Interviewer: The site on the growth inhibitor PemK, from Gammaproteobacteria, mixes hydrophobic side chains, polar backbone and basic residues. How can a nanobody satisfy all three?

The target sequence: MVKNRLVVIINGKIDGNACIVVPLSSKCDQNKLQREMHVVIDKSVVENMKYFEQITRWAKADLVQQVSRQRLQRPRTDRGYLNQILPKEIVTKIQLAIIKSINASQLLSTS

The starting nanobody: QLQLVESGGGLVQPGGSLRLSCEASGFTFSTNDMGWYRQAPGKQRELVAFIYSDGSTDYADSVKGRFTISRDNAKNTVYLQMNSLRPEDTAIYYCAKEDIGIYVYNEGGNIYWGKGTPVTVSS

Modelled complex:
Amino acid sequence: MVKNRLVVIINGKIDGNACIVVPLSSKCDQNKLQREMHVVIDKSVVENMKYFEQITRWAKADLVQQVSRQRLQRPRTDRGYLNQILPKEIVTKIQLAIIKSINASQLLSTS
Amino acid sequence: QLQLVESGGGLVQPGGSLRLSCEASGFTFSTNDMGWYRQAPGKQRELVAFIYSDGSTDYADSVKGRFTISRDNAKNTVYLQMNSLRPEDTAIYYCAKEDIGIYVYNEGGNIYWGKGTPVTVSS
Repeated sequence: MVKNRLVVIINGKIDGNACIVVPLSSKCDQNKLQREMHVVIDKSVVENMKYFEQITRWAKADLVQQVSRQRLQRPRTDRGYLNQILPKEIVTKIQLAIIKSINASQLLSTS
Repeated sequence: QLQLVESGGGLVQPGGSLRLSCEASGFTFSTNDMGWYRQAPGKQRELVAFIYSDGSTDYADSVKGRFTISRDNAKNTVYLQMNSLRPEDTAIYYCAKEDIGIYVYNEGGNIYWGKGTPVTVSS
């Protein structure tokens, strides 16, 4: 079985090798969703990819982690590699979920 | 469709110069950050230079003062001017776009990042 997984790169601008990522899951966790630590990525905003079903997934922001860029590749399609970007609204929700997941919600207060 | 096409590599003597080019298509070039990476035989891929959409730059310590990254938003092109080349600069050079987006993480090992543009500095 191939052990490849989908992730969202949140920051690839650290030192050229380190990337901050959030893993994607096909399994919904209602508790984490209600606590805004997971973010839904509806299948309608994701283009078809080779080797991965076009299904709704959840970004597990509470599992944010550092990985090596050498382990990352853009998803493939039959026509080549896909630039699978996310709508800005979803990216913002993931960033907010990371802030909540590191117990830093107080930093979200603004005038 | 995203496409990044590296060119400009070749064989050069120590102390020489080369200019690498990366033509980009399939995205809004002017609002995206771009980078140059390299991988020597038997070594890990490393960052060489990085240029932000606002024009600011970062360099690996090993190339500071010798390499200059630049961009031409009208031509959708990023450049790497490499001066005072040394044998240790011998590597395959890769252009990359920095995105927030969905990627494949390979649990089984490192992923090969395409062909790049080879640079050989022969002593």

Designer: Every structure and binding effect here is computed, with no binder made or measured. Numbering is sequential along each chain. Initially, the binder's CDR3 loop runs along the target's Arg5 to Ile9 strand and also contacts target Arg69 to Pro75.

Interviewer: Predict how glutamate 98 to aspartate, aspartate 99 to leucine and glycine 108 to glutamine in the binder affect complex formation.

Designer: It is predicted to be disfavoured. Binder Glu98 forms a salt bridge with target Arg69, which a shorter aspartate might miss. The mutant has no reliable pose to check that against.

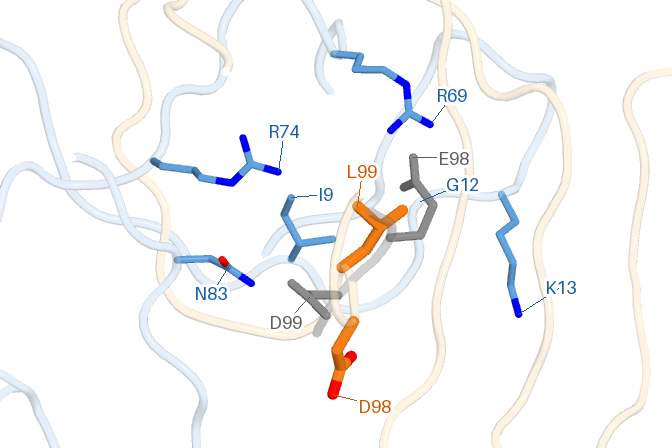
Aspartate 99 to leucine and glutamate 98 to aspartate near target Arg69 and Arg74, with old side chains gray, new ones orange and target residues blue. These views use one predicted model apiece and draw its polar contacts as dashes; the discussion ignores those that don't recur across predictions.

Interviewer: What's the effect of glycine 101 to tryptophan, asparagine 110 to glutamate and isoleucine 111 to glutamine?

Designer: Negative, by prediction. Binder Gly101 pairs its backbone with target Ile9, while the other two hydrogen-bond to target Gln70. Tryptophan may crowd that pairing, though the new arrangement is uncertain.

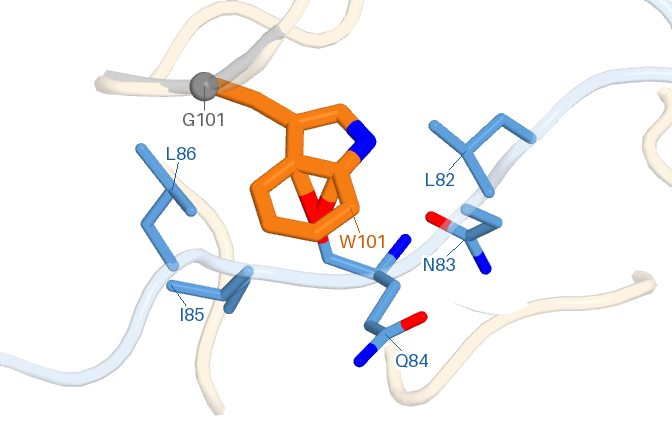
Glycine 101 to tryptophan near target Gln84, Ile85 and Leu86.

Interviewer: Rate glycine 101 to tryptophan, tyrosine 103 to threonine and asparagine 106 to glutamine.

Designer: Most likely harmful to predicted binding. Binder Tyr103 lies against target Ile9, Gln73 and Arg74 and hydrogen-bonds to that arginine. Threonine probably cannot reach as far, but no dependable complex emerges.

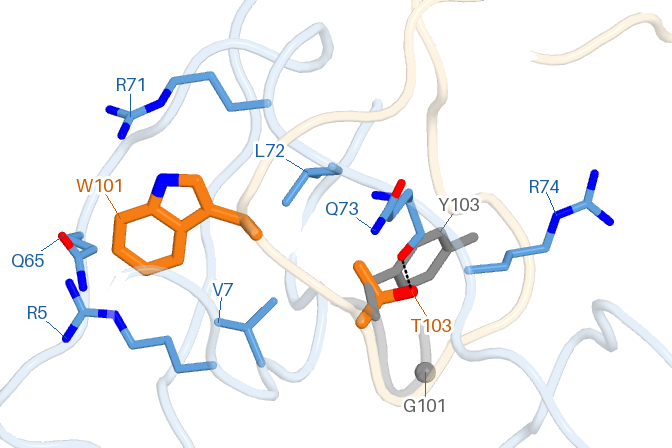
Tyrosine 103 to threonine and glycine 101 to tryptophan near target Val7, Gln73 and Arg74.

Interviewer: Claim: glutamate 98 to aspartate, aspartate 99 to serine and tyrosine 103 to valine beat the running best. Agree?

Designer: Disagree; the design is predicted to bind worse. Its placement is unclear, but it shortens the acid facing target Arg69 and removes the ring against target Ile9, and either could matter.

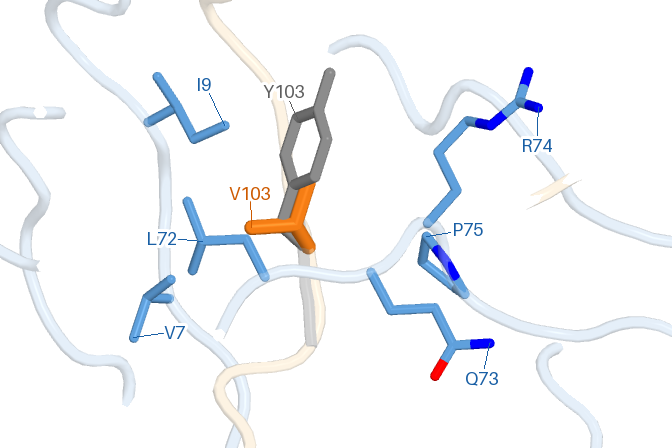
Tyrosine 103 to valine near target Ile9, Gln73 and Arg74.

Interviewer: Do tyrosine 52 to valine, valine 104 to threonine and tyrosine 105 to aspartate improve affinity?

Designer: No, predicted affinity drops. Binder Val104 touches target Phe52 and Pro75, and binder Tyr105 covers target Val7, Val67 and Leu72. Polar replacements plausibly suit these greasy surfaces poorly, although their contacts cannot be assigned confidently.

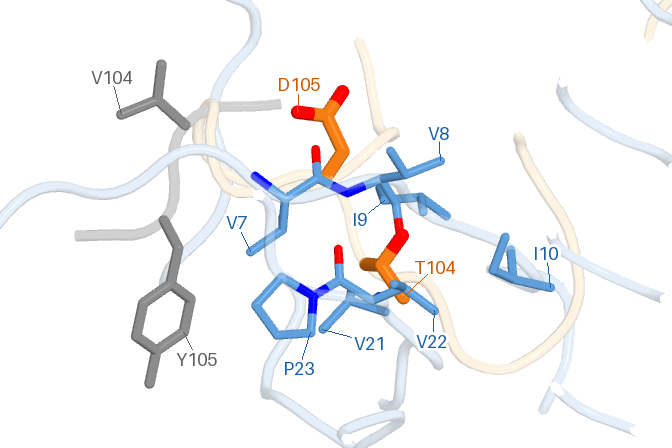
Valine 104 to threonine and tyrosine 105 to aspartate, laid onto the earlier pose, with target Val7 to Ile10.

Interviewer: Would isoleucine 100 to glycine and glutamate 107 to glutamine make it bind any differently?

Designer: Yes, far more strongly in the prediction, so this becomes the running best. Binder Ile100 rests on target Ile10 and Val91, whereas glycine makes backbone hydrogen bonds with target Ile9 and Leu86. Losing the side chain may let the loop settle closer. Binder Gln107 gives up a salt bridge to target Arg5, and the two effects aren't separated.

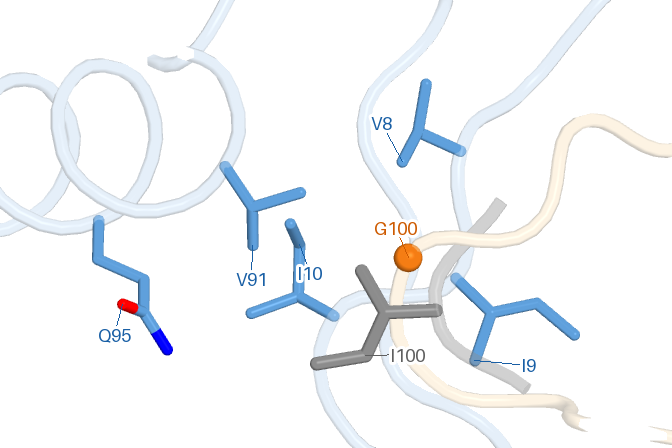
Isoleucine 100 to glycine near target Ile9, Ile10 and Val91.

Interviewer: Predict the outcome of aspartate 99 to glutamate, asparagine 106 to glutamine and isoleucine 111 to threonine.

Designer: Complex formation is predicted to be strongly favoured, and all three carry forward. Binder residue 99 leaves target Gly12 and Lys13 to lie on Ile10 and Val91, pair with Lys88 and hydrogen-bond to Gln95. Binder Gln106 adds a hydrogen bond to target Gln73, and binder Thr111 one to the backbone of target Gln70. Longer reach and a new hydroxyl may both help.

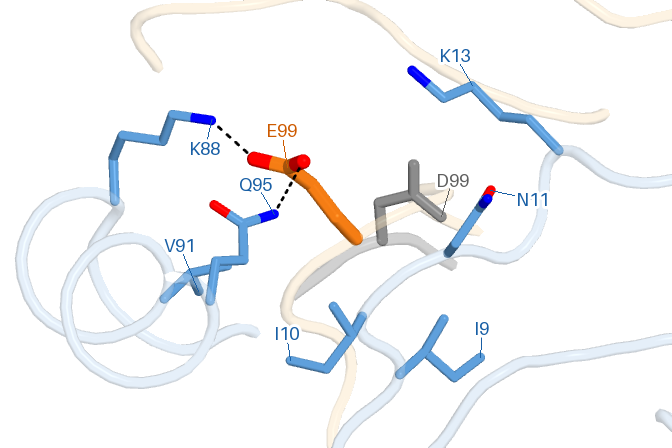
Aspartate 99 to glutamate near target Lys13, Lys88 and Gln95.

Interviewer: What's the effect of glutamine 107 to aspartate with asparagine 110 to arginine?

Designer: Negative, as modelled. Binder residue 107 trades a backbone hydrogen bond to target Arg71 for contact with target Val2, while residue 110 only grazes the target either way. Backbone bonds from binder Leu2 and Leu4 also disappear, which may contribute.

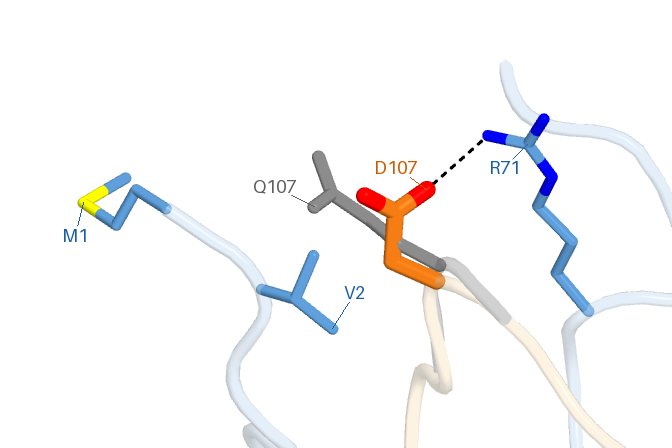
Glutamine 107 to aspartate near target Val2 and Arg71.

Interviewer: Rate phenylalanine 29 to valine, serine 56 to aspartate and glutamine 107 to aspartate.

Designer: Very harmful to expected binding. Binder Asp107 again loses the bond to target Arg71 and merely brushes it. Binder positions 29 and 56 have no lasting target contact before or after, so the size of the drop is poorly explained.

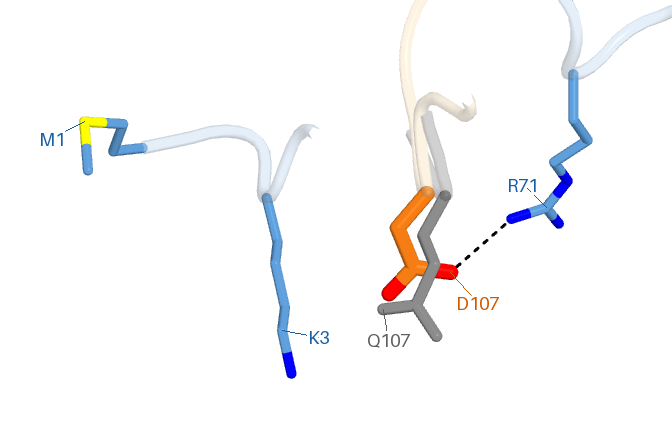
Glutamine 107 to aspartate near target Lys3 and Arg71.

Interviewer: Claim: glycine 100 to isoleucine, glutamine 106 to glycine and glutamine 107 to aspartate make a better binder. Agree?

Designer: Disagree; modelled binding is far worse, and the pose shifts. Binder Ile100 touches target Val91 but forfeits the backbone bonds to target Ile9 and Leu86, consistent with bulk holding the loop away. Binder Gly106 loses its bond to target Gln73, and residue 107 switches from target Arg71 to Asn4.

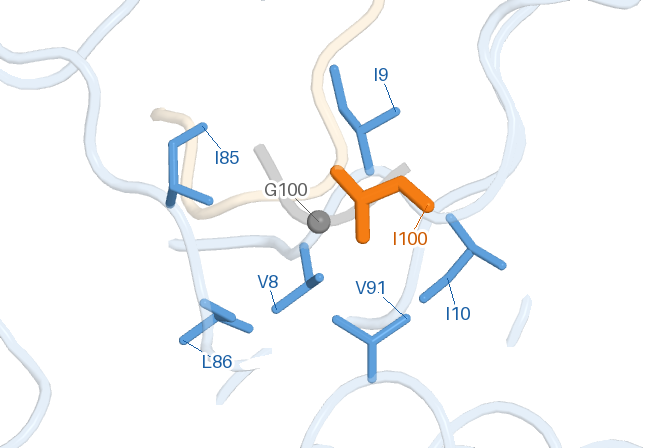
Glycine 100 to isoleucine near target Ile9, Leu86 and Val91.

Interviewer: Do phenylalanine 29 to valine, tyrosine 52 to threonine and glutamine 107 to aspartate improve affinity?

Designer: Yes, predicted affinity improves, making this the running best. Here binder Asp107 forms a salt bridge with target Arg71. Binder residue 52 largely releases target Lys13, which binder Leu47 now contacts. The other two mutations also appear together in a losing design, so the difference may lie in gaining Thr52 or keeping Ser56 on the binder.

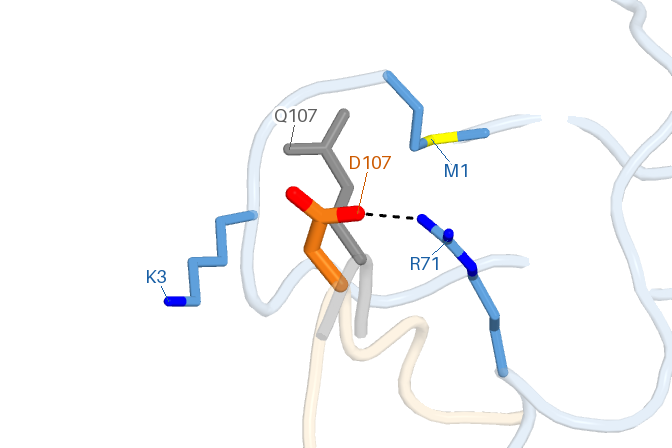
Glutamine 107 to aspartate near target Met1, Lys3 and Arg71.

Interviewer: Would glutamate 98 to glutamine, isoleucine 102 to tyrosine and tyrosine 103 to methionine change binding?

Designer: Yes, it is expected to be far weaker. Binder Ile102 sits against target Leu86, and binder Tyr103 spans target Ile9 and Leu72 to Arg74. Reshaping both may spoil the fit, but there is no trustworthy pose to show how.

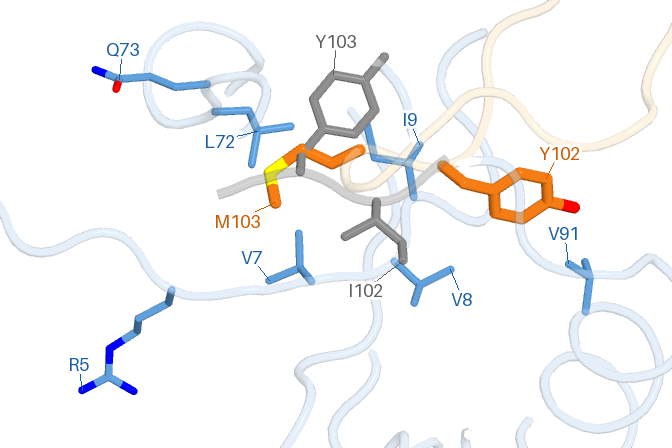
Tyrosine 103 to methionine and isoleucine 102 to tyrosine near target Val7, Ile9 and Leu72.

Interviewer: Predict the outcome of phenylalanine 27 to tyrosine, tyrosine 105 to glycine and tyrosine 112 to arginine.

Designer: Complex formation is predicted to be strongly disfavoured. Binder Gly105 still pairs with the target's backbone but loses the ring's contacts with target Val67, Arg71 and Leu72. The other two positions keep their target partners, so the missing ring is my main suspect.

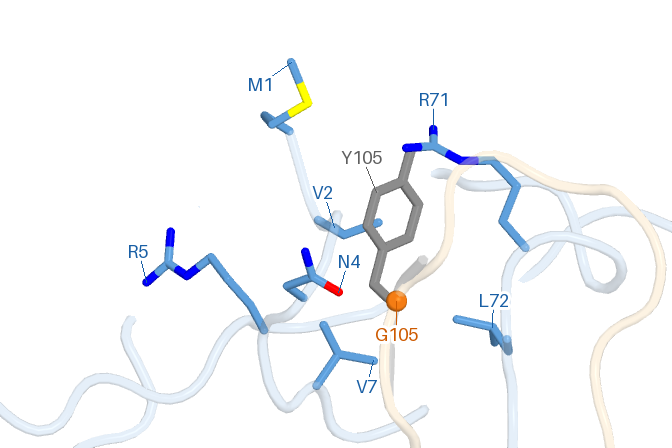
Tyrosine 105 to glycine near target Arg5, Arg71 and Leu72.

Interviewer: What's the effect of phenylalanine 50 to methionine with threonine 111 to valine?

Designer: Negative, and greatly so in the prediction. Valine resembles threonine in shape and keeps its packing, but without the hydroxyl it loses hydrogen bonds to the backbone of target Gln70 and Leu72. That suggests the hydroxyl matters, although binder Met50, still against target Lys13, could share the blame.

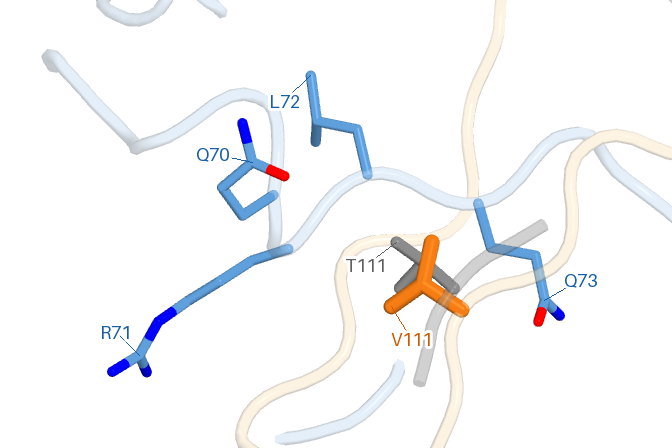
Threonine 111 to valine near target Gln70 to Gln73.

Interviewer: Rate glutamate 98 to leucine, glutamate 99 to tryptophan and glycine 101 to tryptophan.

Designer: Most likely very harmful to computed binding. In the running best, this stretch lies along target Ile9, Ile10, Gly12 and Lys13. Two large rings and two lost charges could disrupt it, though the mutant's geometry is unresolved.

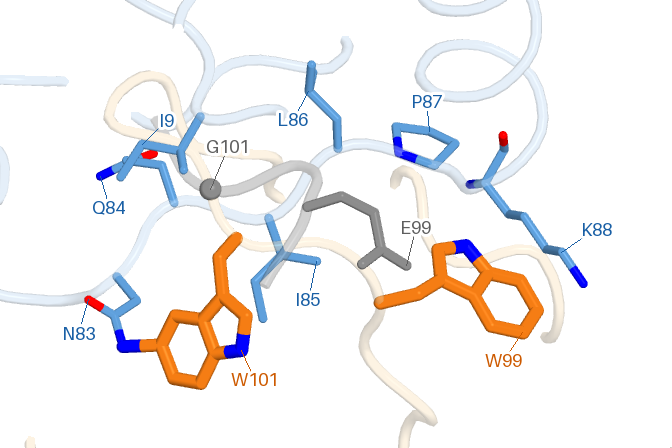
Glycine 101 to tryptophan and glutamate 99 to tryptophan near target Ile9, Ile85 and Lys88.

Interviewer: Claim: glycine 101 to methionine, isoleucine 102 to tryptophan and valine 104 to tyrosine beat the running best. Agree?

Designer: Disagree; predicted binding is far worse. The larger side chains reach more target residues, including Arg74, Leu24, Val46 and Leu6, while binder Asp107 loses its salt bridge to target Arg71. The loop may be strained, but the contacts don't fully explain the result.

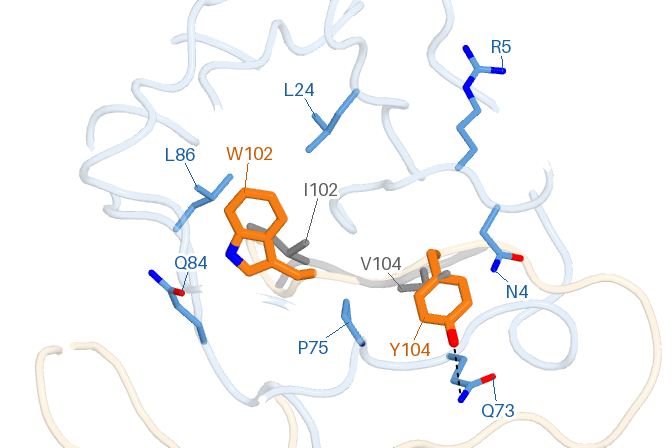
Isoleucine 102 to tryptophan and valine 104 to tyrosine near target Leu24, Pro75 and Leu86.

Interviewer: Do glycine 100 to methionine, aspartate 107 to tyrosine and tyrosine 112 to serine improve affinity?

Designer: No, computed affinity drops sharply. Binder Met100 gains packing against target Ile10, Val91 and Gln95 but loses the backbone bond to target Ile9. Binder Tyr107 exchanges the salt bridge for contact with target Lys3, and binder Ser112 loses target Arg74 and Tyr81. Any of these could contribute.

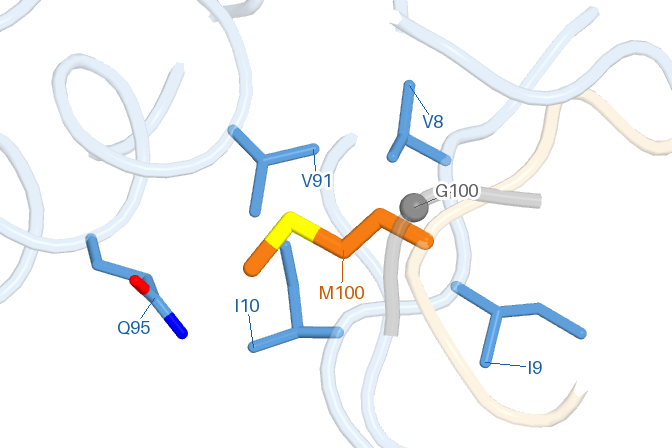
Glycine 100 to methionine near target Ile9, Ile10 and Val91.

Interviewer: Which design is best overall?

Designer: The one carrying Val29, Thr52, Glu99, Gly100, Gln106, Asp107 and Thr111. It is predicted to bind far better than the start, with a confidently modelled interface.

Its sequence: QLQLVESGGGLVQPGGSLRLSCEASGFTVSTNDMGWYRQAPGKQRELVAFITSDGSTDYADSVKGRFTISRDNAKNTVYLQMNSLRPEDTAIYYCAKEEGGIYVYQDGGNTYWGKGTPVTVSS

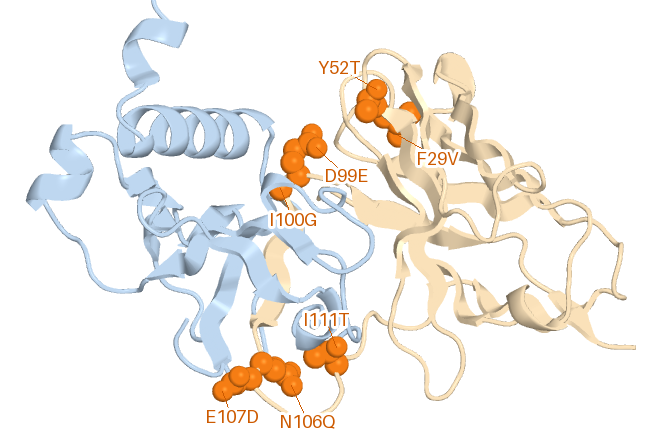
The whole final complex, with the target pale blue, the binder pale orange and side chains that differ from the start as orange spheres.

Interviewer: What does this target want from a binder?

Designer: The predictions favour a CDR3 that pairs its backbone with the target's, with glycine at binder positions 100 and 101. Binder Ile102, Tyr103, Val104 and Tyr105 then supply medium aliphatic side chains and aromatic rings for packing. Around that core, they favour polar groups that reach a partner: binder Glu99 along target Ile10 and Val91, an amide at 106 for target Gln73, and a hydroxyl at 111 for the backbone of target Gln70 and Leu72. An acid at 107 can pair with target Arg71, depending on the rest of the binder.

Designs that add bulk at 100 to 102, strip the rings from 103 or 105, or remove the hydroxyl at 111 are predicted to fare worse. Because the mutations come in groups, each of these preferences remains an inference.